# Side-chain edits in a minibinder against a DUF465 domain-containing protein

The binder covers a largely helical surface of a DUF465 domain-containing protein, where phenylalanine and isoleucine side chains are bordered by charged and polar residues. All structures and binding outcomes described here come from computational prediction and have not been measured.

Target sequence: MFHEFRDEISVLKASNPHFDKIFEQHNQLDDDIKTAEQQNASDAEINQMKKQKLKLKDEIHAMIMEYKEQQKPKHV

Starting binder sequence: SMYQKVRDEFDILMFIFLEFQDHPAAPEQDARELLAIFLIHRDNLQRQLRTGNFSRREIRLMRRYLRETRAAIRALKVAVREKRAARLAAQ

Structure prediction before any mutation:
Amino acid sequence: MFHEFRDEISVLKASNPHFDKIFEQHNQLDDDIKTAEQQNASDAEINQMKKQKLKLKDEIHAMIMEYKEQQKPKHV
Amino acid sequence: SMYQKVRDEFDILMFIFLEFQDHPAAPEQDARELLAIFLIHRDNLQRQLRTGNFSRREIRLMRRYLRETRAAIRALKVAVREKRAARLAAQ
């Protein structure tokens, strides 16, 4: 369930400056893509921006999953 | 700051919304829960715009956040209706 990551994202944004930076870049890039589409930028420019956004999204997701794994209890 | 808290909440919820949109198989309940969260967020953002002490730049950005939050709510309402219809048709 997607909103279940809300708490993890909030903790990571507050505690990890690299995560915070990447998260802000992803959302800023989403805004930039919308602006470029409204201004009829070339398909090549828009597709390059979308590729970068996907890279940032994958990195964010990986950091969330790593944090969740660290939160699991360890067995003795 | 209060503005940074508003921005952080918006950024988190928009990311979660974009993730939801990338998973069209998500069940109706996921859409309903996310819609409820976004309705609360919209109401809080409206209240903060009425009662808060923000700079002119901050108000401009928060009004953009409100517009985008409203657009996400419209999309989530459609998603709930479509997923409900699909679930009922499968019964």

The 91-residue binder engages mainly through helix 1, which lays I12, F15 and I16 against the target, while helices 2 and 3 add peripheral contacts. Each mutant is built on and compared with the current lead, the best design up to that point. Target residues are always identified as such; all others belong to the binder.

## D11H/F15L

Predicted binding is reduced for D11H/F15L, so the starting design remains the current lead. There, D11 meets target F23 and N27, and F15 rests against target I9, F23, H26 and I60. The mutant cannot be placed reliably, leaving its contacts unknown. Leucine may fill the phenylalanine site less well, but the effects of these helix 1 edits cannot be separated.

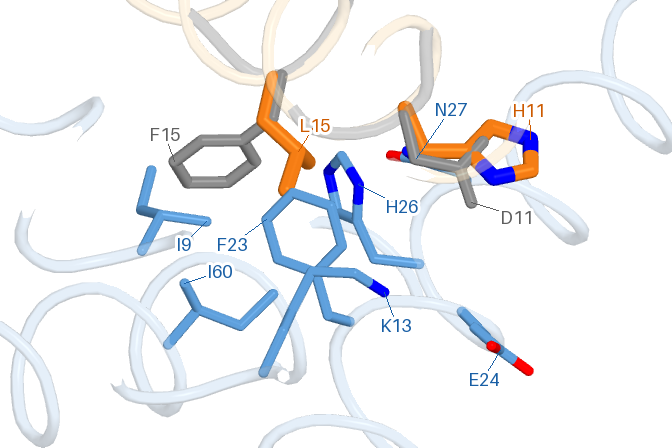
D11H/F15L is overlaid on the earlier pose near target I9, F23, H26, N27 and I60, with old side chains gray, new ones orange and target residues blue. Throughout, dashed lines are the polar contacts of just the one model drawn; the discussion ignores those that don't recur across predictions.

## D11Y/I37D

D11Y/I37D is predicted to boost binding greatly, and both edits are carried forward. D11 lies near the like-charged target E24, whereas Y11 leans on target N27 and hydrogen-bonds to target D31. On helix 2, D37 replaces isoleucine's packing against target H3 with a hydrogen bond and adds a salt bridge to target R6. Both edits plausibly suit the polar border, although neither can be credited alone.

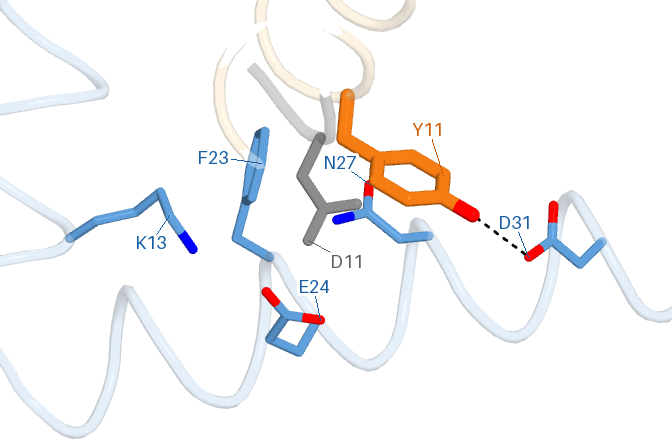
D11Y is shown with target K13, F23, E24, N27 and D31.

## I40E

The modelled interface improves with I40E, which joins the current lead. Neither side chain at this helix 2 position touches the target consistently in this comparison, and D30 loses a hydrogen bond to the backbone of target M1. These contacts do not explain the gain.

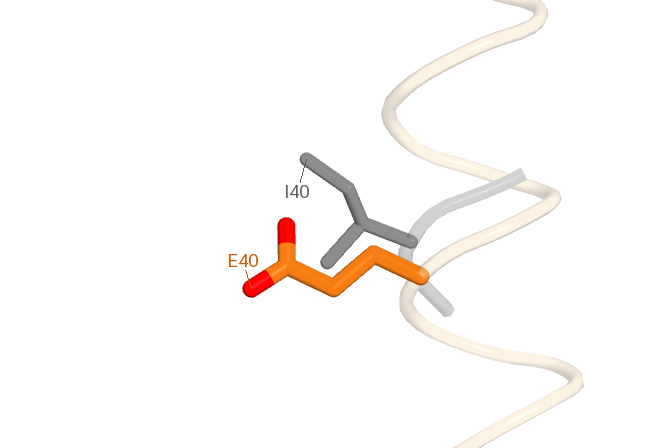
I40E is shown with no target residue near enough to draw.

## F20E

F20E is computed to be unfavorable and is set aside. On helix 1, F20 packs against target F2, which glutamate only grazes. Exchanging an aromatic partner for a charge probably leaves that ring less well covered.

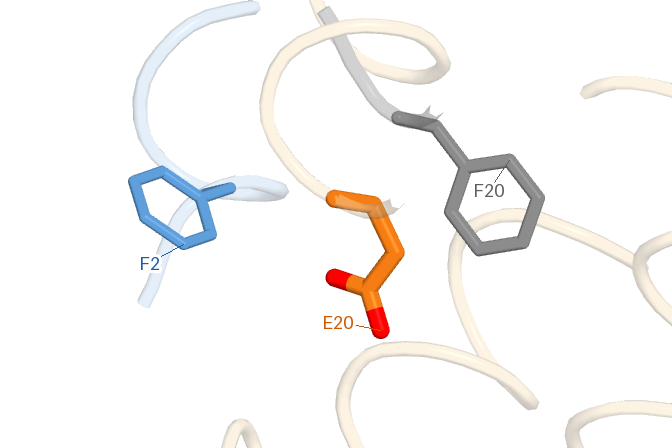
F20E is shown beside target F2.

## D30W

D30W is predicted to diminish binding sharply and is not retained. In the current lead, D30 on helix 2 touches target F2. Tryptophan reaches both target M1 and F2, but binder E19 and A26 lose contact with the latter. The bulky ring may displace its neighbors from their shared partner.

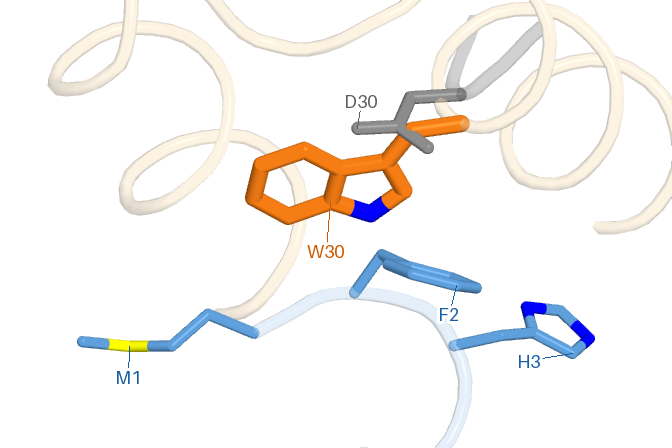
D30W is shown with target M1, F2 and H3.

## D37Q

D37Q is predicted to be tolerated, with no clear gain, so D37 stays. The salt bridge to target R6 becomes a hydrogen bond, suggesting that a neutral polar partner can suffice here.

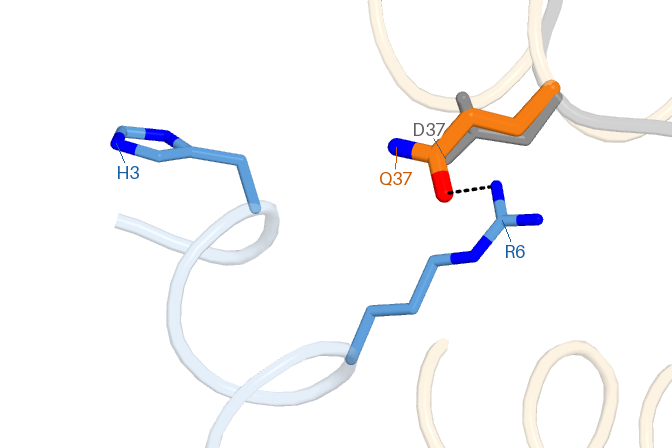
D37Q is shown with target H3 and R6.

## E19V

E19V is predicted to be advantageous and enters the current lead. Glutamate at this helix 1 position contacts target F2 and F5 and forms a salt bridge with target K57. Valine sits against target F2 and H61, while binder L18 gains contact with target K57. A compact nonpolar group appears to suit these aromatic surroundings well enough to outweigh the lost charge pair.

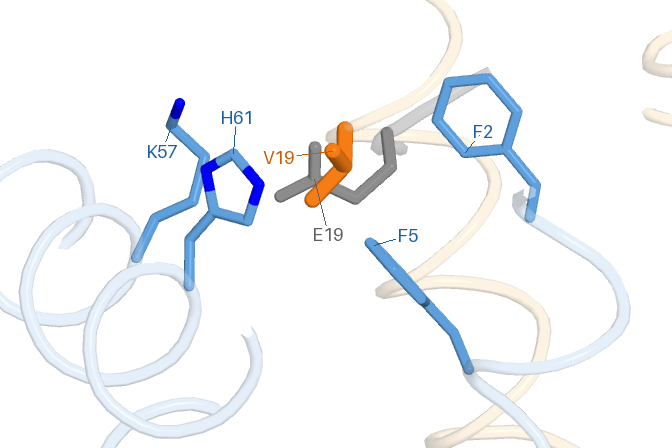
E19V is shown among target F2, F5, K57 and H61.

## I12M

With I12M the modelled interface deteriorates, and isoleucine is kept. I12 spans target R6, I9, K13 and F23, whereas methionine retains only target R6 and I9. The branched side chain seems to fit this patch better than a flexible, linear one.

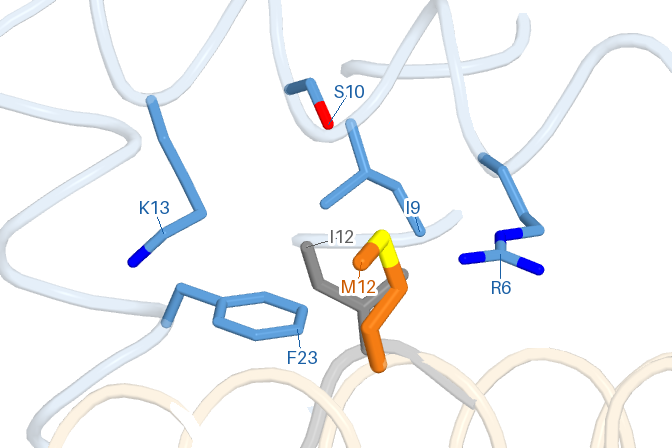
I12M is shown with target R6, I9, S10, K13 and F23.

## F20N/D30Y

F20N/D30Y is predicted to be highly damaging, and neither edit is adopted. N20 gives up phenylalanine's contact with target F2, as does the neighboring V19, while Y30 extends over target M1 and F2. This echoes both F20E and D30W, so either edit could contribute.

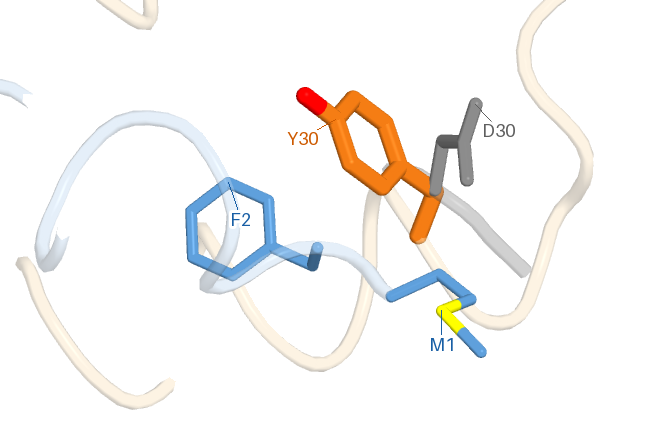
D30Y is shown beside target M1 and F2.

## Y11L

Predicted binding is greatly reduced by Y11L, so tyrosine remains. Leucine cannot supply the hydrogen bond to target D31 and has no ring to lay against target N27. That may account for the loss, but the mutant's placement is too uncertain to assign contacts.

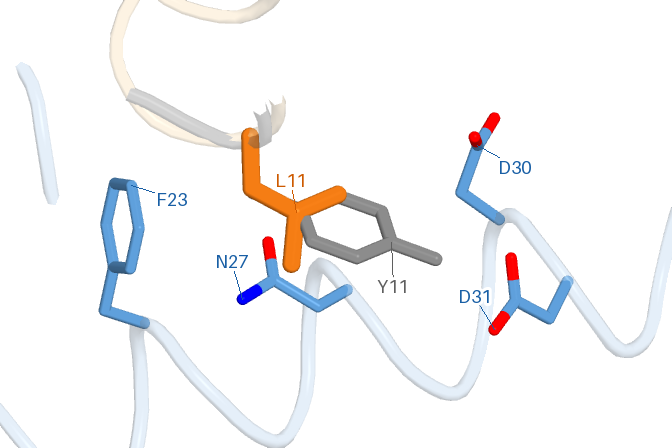
Y11L is overlaid on the earlier pose near target F23, N27, D30 and D31.

## I16W

I16W is computed to be strongly unfavorable and is dropped. I16 nestles among target F2, F5, R6 and I9. Tryptophan keeps target F5 and I9 and reaches target I64, but leaves target F2 and R6. Binder F15, V19 and H23 also lose contacts, suggesting that the ring is too large for the site.

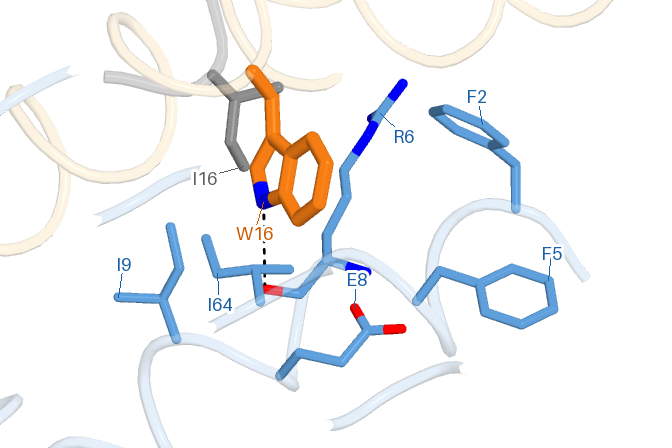
I16W is shown with target F2, F5, R6, I9 and I64.

## L18E

L18E leaves predicted binding essentially unchanged, and the current lead stands. On helix 1, leucine's packing against target K57 gives way to a salt bridge with target K53, close to the acidic target D30. Attraction and repulsion may roughly cancel.

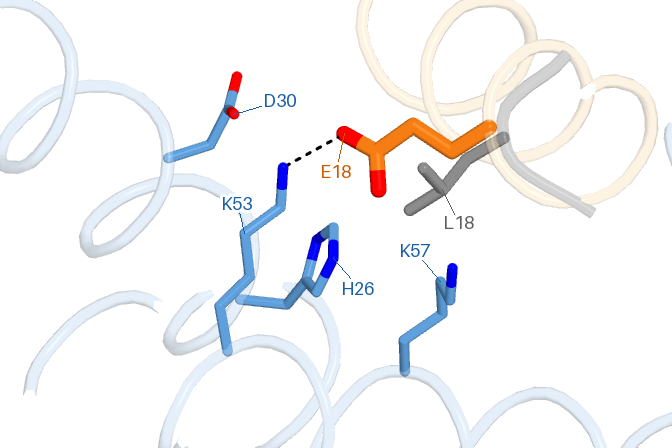
L18E is shown with target H26, D30, K53 and K57.

## I16L

I16L is predicted to diminish binding substantially, so I16 is retained. Leucine still meets target F5, R6 and I9 but misses target F2, and binder F15 loses target H26. Both losses also occur with tryptophan, implying that shape matters here beyond size or hydrophobicity.

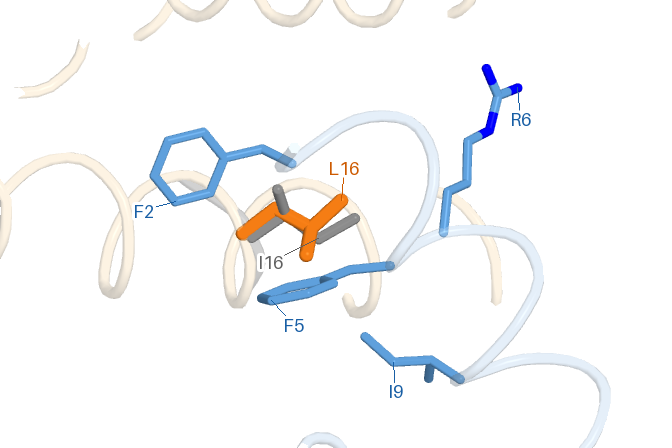
I16L is shown among target F2, F5, R6 and I9.

## F15D

The modelled interface deteriorates severely with F15D, which is discarded. In the current lead, F15 contacts target F23, H26, K57, I60, H61 and I64. Aspartate merely brushes target F23, H26 and I60, probably leaving a largely nonpolar site underfilled while bringing a charge into it.

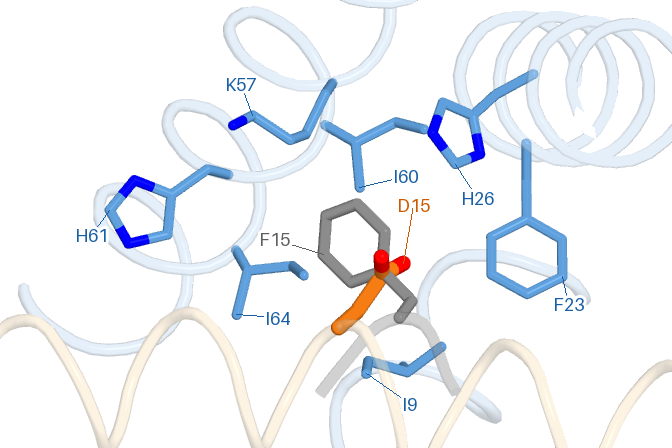
F15D is shown with target F23, H26, K57, I60, H61 and I64.

## R64K

R64K is computed to be about neutral, and arginine stays. Lysine preserves the salt bridge from helix 3 to target D31, apparently at little cost from approaching the like-charged target K34.

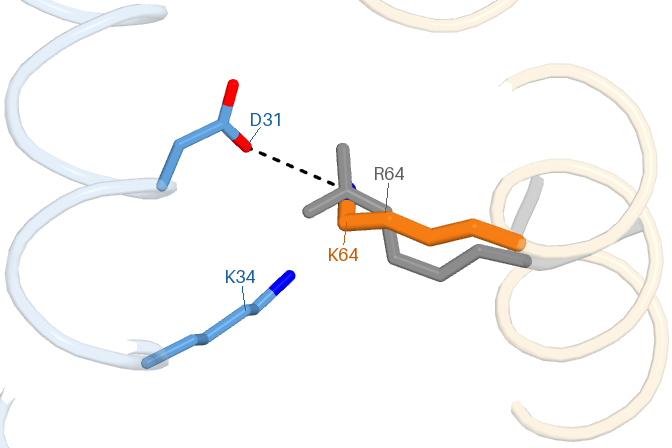
R64K is shown with target D31 and K34.

## R64H

R64H is predicted to be very damaging and is not carried forward. Histidine rests against target K34 and forfeits the salt bridge to target D31. Given the lysine result, this position likely needs a long, positively charged side chain.

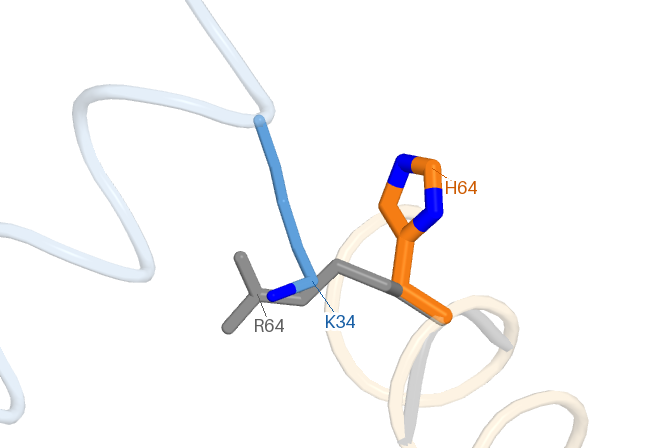
R64H is shown near target K34, with the earlier binder overlaid on the new pose.

## D11Y/E19V/I37D/I40E

The best design overall combines D11Y/E19V/I37D/I40E. Its predicted binding is greatly improved over the start, and its interface is modelled with confidence. In this model E40 forms a salt bridge with target R6, a possible reason for the benefit of I40E.

Final binder sequence: SMYQKVRDEFYILMFIFLVFQDHPAAPEQDARELLADFLEHRDNLQRQLRTGNFSRREIRLMRRYLRETRAAIRALKVAVREKRAARLAAQ

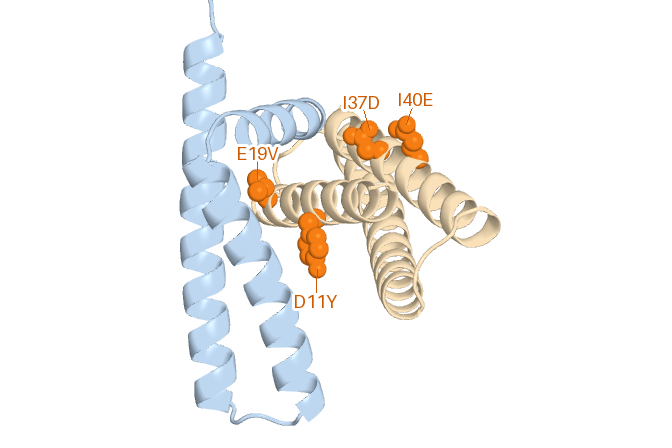
The whole complex is shown with the target pale blue, the binder pale orange and the D11Y/E19V/I37D/I40E side chains as orange spheres.

## What the target wants from a binder

The predictions favor a closely fitted nonpolar face on helix 1. It has phenylalanine at 15 against target F23, I60 and I64, isoleucines at 12 and 16 around target I9, and valine at 19 and phenylalanine at 20 against target F2.

Around this core they favor complementary polar groups: tyrosine at 11 and arginine or lysine at 64 toward target D31, and aspartate or glutamine at 37 with glutamate at 40 toward target R6. Position 18 accepts either leucine or glutamate.

The predictions argue against acidic residues at 15 or 20, bulky aromatics at 30, leucine at 11 and histidine at 64. Even conservative nonpolar replacements at 12 and 16 are expected to weaken binding.